# An antibody Fv against a Microviridae nonstructural protein

The surface that the Fv covered on this nonstructural protein from Microviridae sp. combined a hydrophobic patch, exposed strand backbone, basic side chains and acidic residues on helices. Every structure and outcome here was computed, with a prediction rather than an assay deciding each comparison.

Target sequence: MRLEIFSVFDIALGAFGRPMFLNSVGQAMRSFSDEVNRKSDDNNMYRHPEDFALFHCGTWVDDDGSFEVFDRPQRLTNAVDVLVKEN

Starting Fv: VH: QVQLVQSGGEVKKPGASVKVSCKASGYTFTYSDYSWVRQAPGQGLEWMGWINPNSGFTNYEQKFQGRVTMTTDTSTGTAYMELRSLTSDDTAVYYCARDEELDYLSPSVRAMAVWGQGTTVTVSS VL: DIQLTQSPDSLAVSLGERATINCKSSQSLLHPSVGVNLLAWYQQKPGQPPKLLIYWASTRFSGVPDRFSGSGSGTDFTLTISSLQAEDVAVYYCQQGFLSPRTFGGGTKVDIK

Predicted complex (target, then binder):
Amino acid sequence: MRLEIFSVFDIALGAFGRPMFLNSVGQAMRSFSDEVNRKSDDNNMYRHPEDFALFHCGTWVDDDGSFEVFDRPQRLTNAVDVLVKEN
Amino acid sequence: QVQLVQSGGEVKKPGASVKVSCKASGYTFTYSDYSWVRQAPGQGLEWMGWINPNSGFTNYEQKFQGRVTMTTDTSTGTAYMELRSLTSDDTAVYYCARDEELDYLSPSVRAMAVWGQGTTVTVSS
Amino acid sequence: DIQLTQSPDSLAVSLGERATINCKSSQSLLHPSVGVNLLAWYQQKPGQPPKLLIYWASTRFSGVPDRFSGSGSGTDFTLTISSLQAEDVAVYYCQQGFLSPRTFGGGTKVDIK
């Protein structure tokens, strides 16, 4: 089994969040978009989307417990680009 | 040397489609987003959309939504833009451009430092 | 969508004199957490693709002569050519990258008087 590794970078904090292990880039993109669009006063990705981006960091392989990481995290999208505009 | 080399000019009839290619060289293809910009004769620049080669995510300007498809082929380092249902209003020079990325953790610069030479598409009846 | 209004549409300036081009945005282009404005300036000569001059409103791109400078913040931005040269005859565009869709100003044609 192979899991893809993702993290959200918060530029206001200058830090990546906890890594997420998901089955695909597509799953990560959907999960990220859903969270960005969750309208709540406690959701900083909705309130300040200019500060957040989703990155793909590498792959985890359960056969030998190894991590296959990129030379650097690869940007997949910015929160501003997945925010649904209201009428 | 960082370059974007586009496919040659095309003459099309109304209702046809056109697919323009943009071959990147001189750096890692997946490190940037790719934008497409067009310019009608004597007119200003018009942004059409962009694609992220890592996710395949696209963002299209509303007027092109439903008529444009942007894709990439990471094995060849090539971006593509296809515009369907052409009219004479689509006569323009079509540019591909790569975003400048100074630091992958900073806000996306969202400025296009590297441009292709342009592809002239003429739509005439 | 963010509208960018350039002024003037054209100007003629004597060689060695200052040229000033304005760009006004319909909303702020300031990234509050980083403190940069997501505005760029391009130069385009006939038959050529645009060339990037300025990004983040005031940072010169590599290889751009010192006579080009950008200023402004929020909604009001200026490109200044401090001493116009013959090779500066071109059309100049501002562009915002704050929101999708990215948008360009209408352009300002600069000629020698």

H: and L: mark the binder's heavy and light chains, and unprefixed residues belong to the target. Numbering is sequential along each chain.

At the start, CDR-H2 lay along Q74 to L76, CDR-H3 covered F9, F16 and F55, and CDR-L1 faced E50 and D51. Both chains reached D81. Each variant was built on the best design so far, the incumbent, and compared with it.

## Variant 1

Given H:S108G, L:S33N and L:S100D, binding was expected to diminish. In CDR-L3, L:S100 had hydrogen-bonded to D81 and K85. Aspartate lost those bonds and set a negative charge beside D81, while the H:R110 salt bridge to D81 disappeared. L:N33 still bonded to D51, and H:S108 had offered little contact to lose. Repulsion was a plausible cause, though not an isolated one.

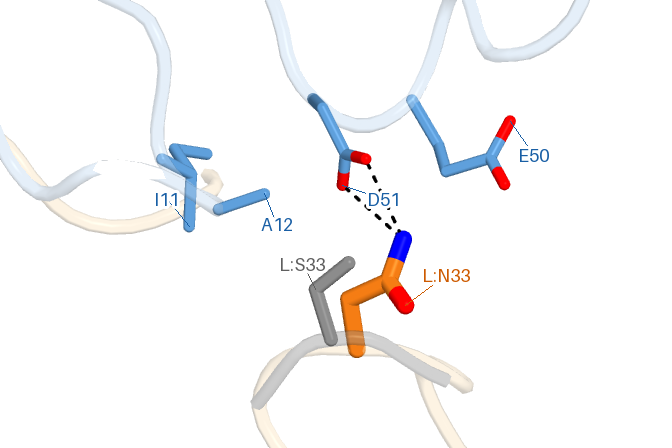
L:S33N near I11, A12, E50 and D51, with the old side chain gray, the new one orange and target residues blue. Only one of the repeated predictions is pictured each time, with dashes for its possible hydrogen bonds; the text follows the consensus of the predictions, so the two can differ.

## Variant 2

With H:Y31E, H:L102K and L:H31R applied, predicted binding was reduced. The CDR-H1 tyrosine had rested against R72, which glutamate only grazed despite its complementary charge. L:R31 kept the histidine's contacts with E50, and H:102 had no lasting contact in either form. Lost aromatic packing may therefore have contributed.

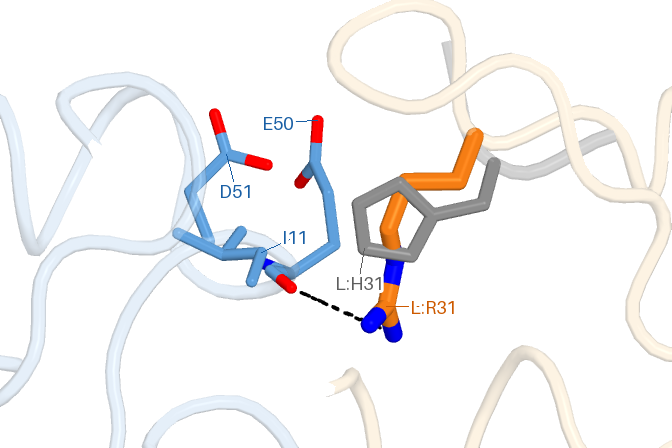
L:H31R beside I11, E50 and D51.

## Variant 3

The replacement examined next was L:S33R, and modelled binding held about level. Serine had touched A12 and hydrogen-bonded to D51. Arginine lay against both and formed salt bridges with E50 and D51. The cost of desolvating and ordering a long charged side chain may have offset that attraction, and the starting design remained the incumbent.

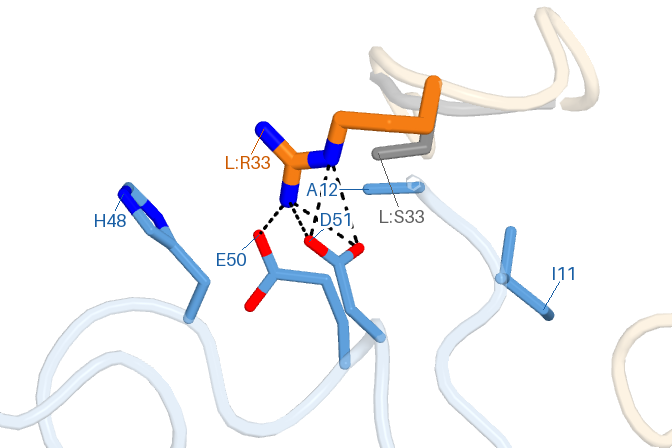
L:S33R among I11, A12, H48, E50 and D51.

## Variant 4

Carrying H:N52R, H:E101H and L:S33Q, the Fv was predicted to bind far more weakly than the incumbent. Previously, H:N52 had bonded to the R75 backbone and touched L76, H:E101 had paired with R72, and L:S33 had bonded to D51. The variant could not be placed reliably on the target, so no new contacts were available to explain the decline.

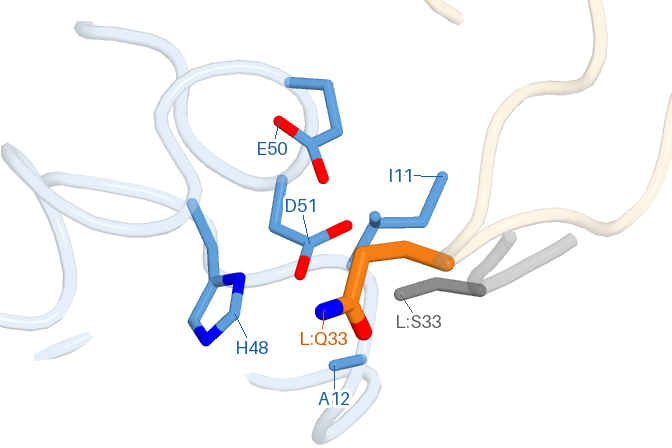
L:S33Q near A12, E50 and D51, with the variant superimposed on the earlier design's pose.

## Variant 5

H:N54Y, H:Y104R and L:P32S in the binder weakened computed binding. In CDR-H3, H:Y104 had lain against F55, R72 and P73. Arginine kept the backbone bond to R75 but lost P73 and brought positive charge close to R72. L:S32 gave up proline's contact with E50, while H:Y54 exchanged a bond to the R75 backbone for one to H56. Neighboring CDR-H2 residues also lost packing, leaving several possible causes.

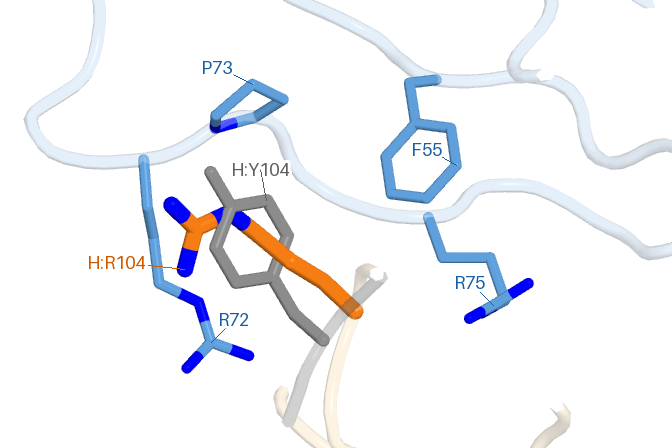
H:Y104R beside F55, R72, P73 and R75.

## Variant 6

Placed in the incumbent, H:F57L, H:S108P and L:S33R seemed favorable to predicted binding, and all were carried forward. H:L57 retained M29 but lacked phenylalanine's contacts with D81 and V82. H:P108 brushed I11 instead of R75 and N78, and L:R33 formed a salt bridge with D51.

H:T30 gained a hydrogen bond to Q74, yet CDR-H3 lost contacts, including the bridge from H:R110 to D81, so the contacts did not readily explain the gain. Since L:S33R alone had been neutral, the heavy-chain replacements probably mattered, perhaps through proline stiffening the loop.

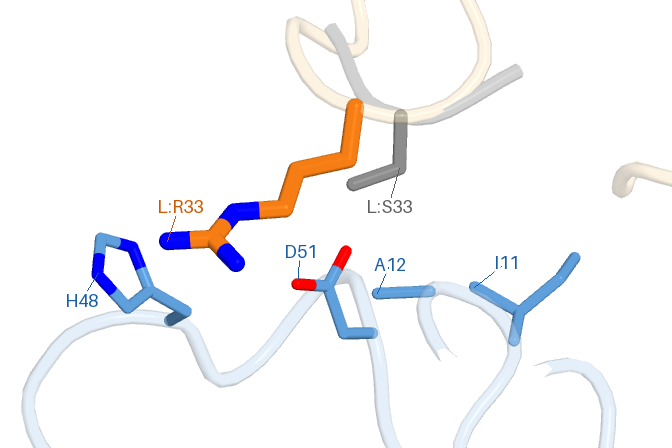
L:S33R with I11, A12, H48 and D51.

## Variant 7

Given H:W50F, binding was expected to improve, and this variant became the incumbent. Both rings at this CDR-H2 position rested against D81, so the visible differences lay elsewhere. H:R110 regained its salt bridge to D81, H:N59 bonded to the D81 backbone, and L:H31 met D51. The smaller ring may have let its neighbors settle more closely around D81.

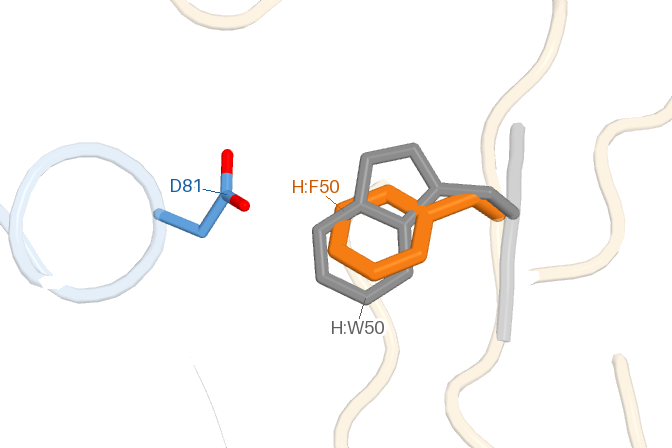
H:W50F next to D81.

## Variant 8

With H:N54A, H:N59Y and L:L38F applied, modelled binding was enhanced, and the replacements were kept. The asparagines had bonded to the backbones of R75 and D81, respectively, whereas their successors only skimmed the target. L:38 made no steady contact before or after. New packing appeared elsewhere: H:Y31 against Q74, L:F98 against E50 and L:L99 against V80. This suggested an adjustment of the overall fit that could not be assigned to one replacement.

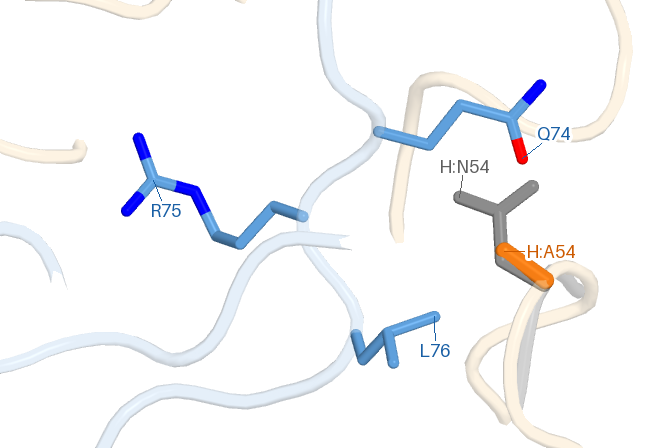
H:N54A alongside Q74, R75 and L76.

## Variant 9

Here the replacements were H:Y31H and H:R110H, and predicted binding worsened. H:H31 still touched R72 but no longer packed against Q74. In CDR-H3, H:H110 hydrogen-bonded to N78 in place of the salt bridge to D81. Histidine is shorter than either original residue and mostly uncharged, so lost reach, lost charge pairing or both could have outweighed new packing at T77 and I11.

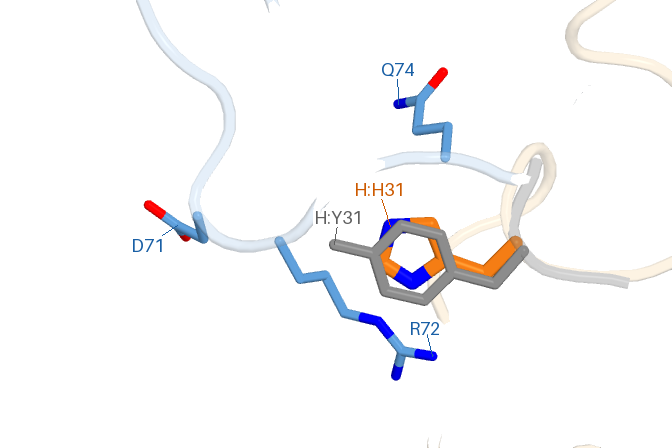
H:Y31H near D71, R72 and Q74.

## Variant 10

Carrying L:S100I, the Fv was computed to be a weaker binder than the incumbent. Isoleucine packed against D81 and made a backbone hydrogen bond to K85, but serine's bond to D81 was gone, as was the contact between L:F98 and E50. This single replacement suggested that the carboxylate was better served here by a small hydrogen-bond donor than by a branched hydrocarbon.

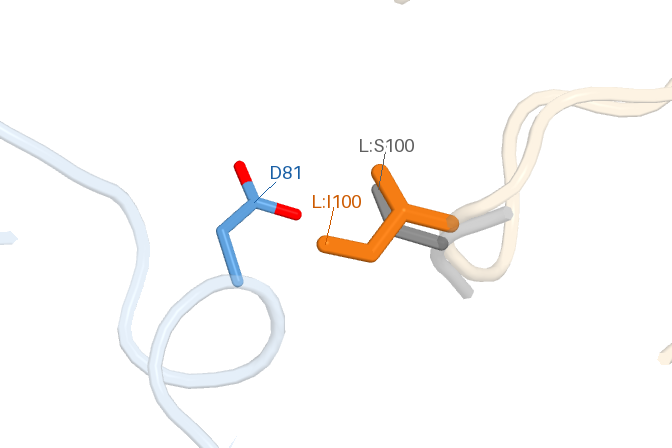
L:S100I next to D81.

## Variant 11

H:S55K in the binder greatly weakened predicted binding. This CDR-H2 serine had nestled against M29 and L76 while hydrogen-bonding to the L76 backbone. No dependable arrangement emerged for the lysine variant, leaving its contacts unknown. A long, charged side chain probably could not fit that close, largely nonpolar site and preserve the bond.

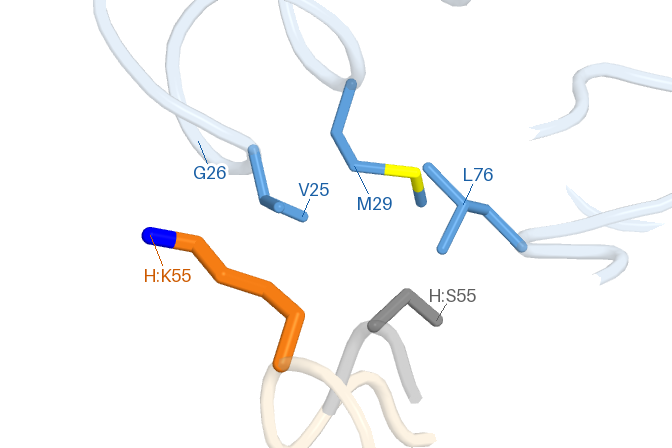
H:S55K near V25, G26, M29 and L76, with the variant overlaid on the earlier design's pose.

## Variant 12

Placed in the incumbent, H:F50Y, H:S55D and H:E101D seemed strongly unfavorable to modelled binding. H:F50 had rested on D81, H:S55 had engaged M29 and L76, and H:E101 had only brushed R75. The variant's placement was again uncertain. Another charged residue at H:55 fitted the lesson from lysine, although the accompanying replacements could also have contributed.

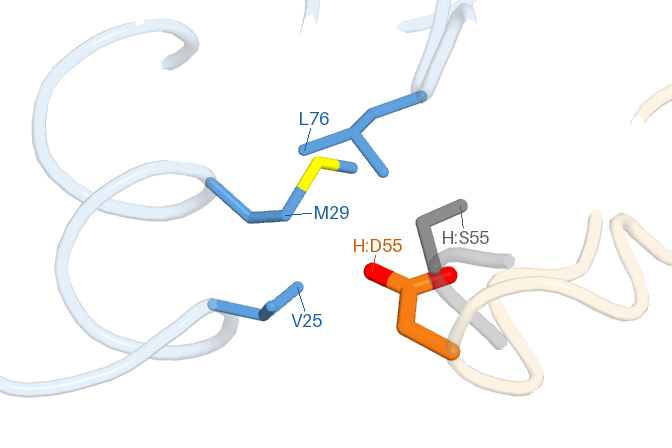
H:S55D near V25, M29 and L76, with the variant superimposed on the earlier design's pose.

## Variant 13

Given H:Y59W and L:H31A, binding was expected to improve, and both entered the incumbent. Tryptophan packed against D81 and K85, which tyrosine had scarcely reached. L:A31 kept contact with E50 but surrendered histidine's packing against I11 and its hydrogen bonds to D51 and the E50 backbone. L:V34 gained contact with D51, while H:Y104 lost its backbone bond to R75. The broader indole may have outweighed the losses, but its effect was not separated from alanine's.

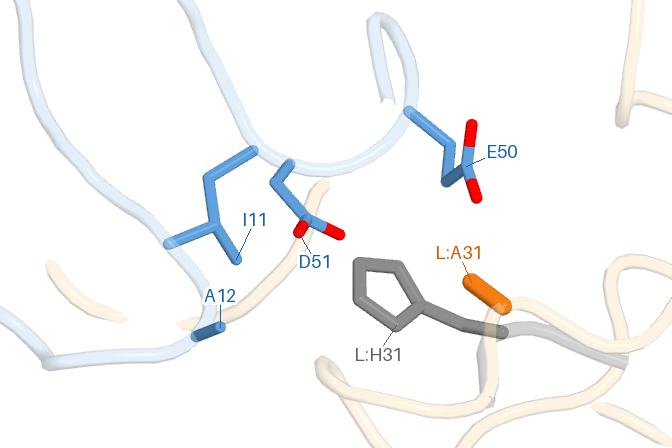
L:H31A among I11, A12, E50 and D51.

## Variant 14

With H:A54L, H:S55F and L:F98I applied, computed binding was sharply reduced. H:L54 packed against Q74, which alanine had only grazed. H:F55 touched V25, H56 and L76 but lost M29 and the bond to the L76 backbone. L:I98 largely withdrew from E50, and CDR-H1 lost contacts with Q74 and R72. Added bulk in CDR-H2 may have disturbed the fit along the strand.

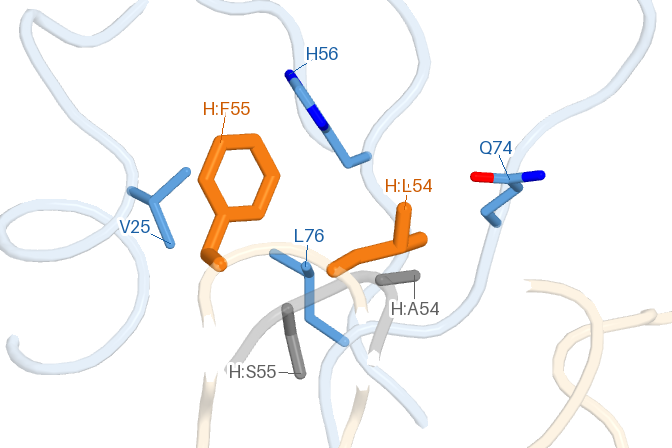
H:S55F and H:A54L near V25, H56, Q74 and L76, with the old binder overlaid on the new pose.

## Variant 15

The replacements in question were H:R110M, L:R33K and L:V34W, and predicted binding worsened greatly. Methionine could not keep the salt bridge to D81 and merely brushed N78, whereas lysine preserved the bridge to D51. L:W34 retained I11 but traded valine's contacts with A12 and D51 for F9 and a bond to the E50 backbone. The bridge from H:E101 to R72 vanished, along with packing by H:P107 and L:A31. Lost charge pairing and crowding were both plausible causes.

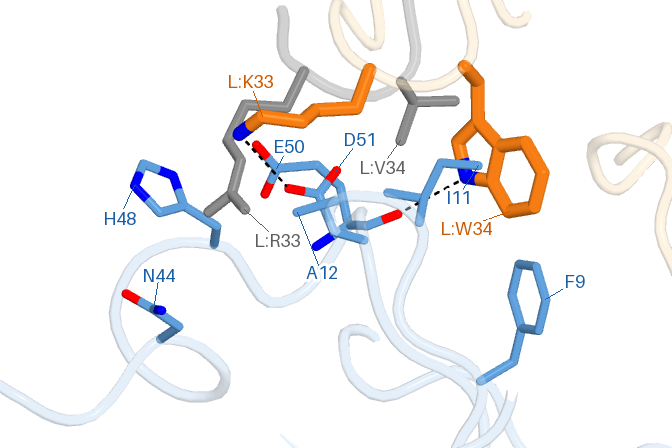
L:R33K and L:V34W among F9, I11, A12, E50 and D51.

## Variant 16

Placed in the incumbent, H:F50W and H:W59N seemed unfavorable to modelled binding. Both restored starting residues. H:W50 still rested on D81, while H:N59 offered a bond to the D81 backbone instead of packing against D81 and K85. The result agreed with the earlier preference for phenylalanine at H:50, without establishing the separate value of H:W59.

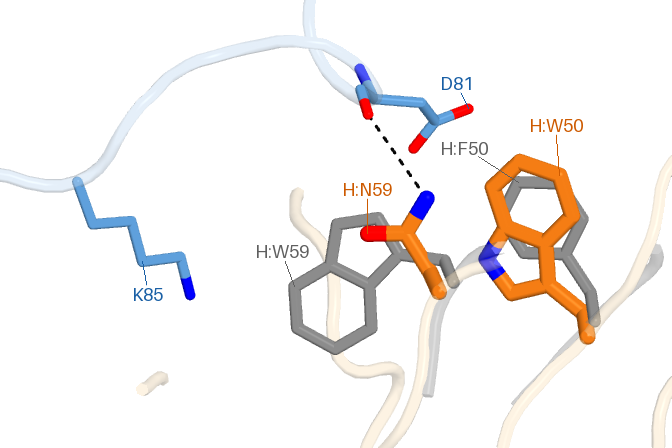
H:W59N and H:F50W beside D81 and K85.

## The resulting design

Variant 13 was the best overall, with a confidently modelled interface and far better predicted binding than the start. It carried H:W50F, H:N54A, H:F57L, H:N59W, H:S108P, L:H31A, L:S33R and L:L38F.

Final Fv: VH: QVQLVQSGGEVKKPGASVKVSCKASGYTFTYSDYSWVRQAPGQGLEWMGFINPASGLTWYEQKFQGRVTMTTDTSTGTAYMELRSLTSDDTAVYYCARDEELDYLSPPVRAMAVWGQGTTVTVSS VL: DIQLTQSPDSLAVSLGERATINCKSSQSLLAPRVGVNFLAWYQQKPGQPPKLLIYWASTRFSGVPDRFSGSGSGTDFTLTISSLQAEDVAVYYCQQGFLSPRTFGGGTKVDIK

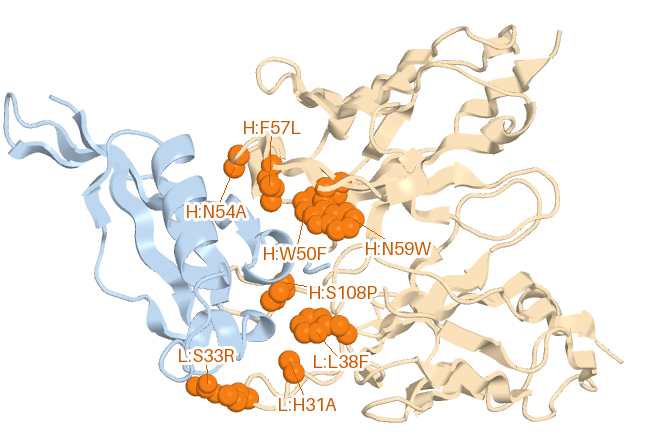
The whole final complex, with the target pale blue, the binder pale orange and side chains that differ from the start as orange spheres.

## What this target wanted from a binder

Along the Q74 to L76 strand, the predictions favored compact polar side chains that bonded to backbone, namely H:N52 and especially H:S55. Around D81, they favored phenylalanine over tryptophan at H:50 and serine at L:100. Support for a broad aromatic at H:59 and arginine at H:110 came only from combined replacements.

The best design also set H:Y31 and H:Y104 against R72, paired H:E101 with R72 and R75, and covered the hydrophobic patch with H:Y104 and the never-varied H:L105 and H:P107. Near E50 and D51, small L:A31 and L:V34 accompanied L:R33, whose charge had brought no gain alone.

The predictions argued against charge or bulk at H:55 and against acidic or branched nonpolar residues at L:100. More tentatively, they disfavored positive charge at H:104, a large ring at L:34 and the removal of arginine from H:110.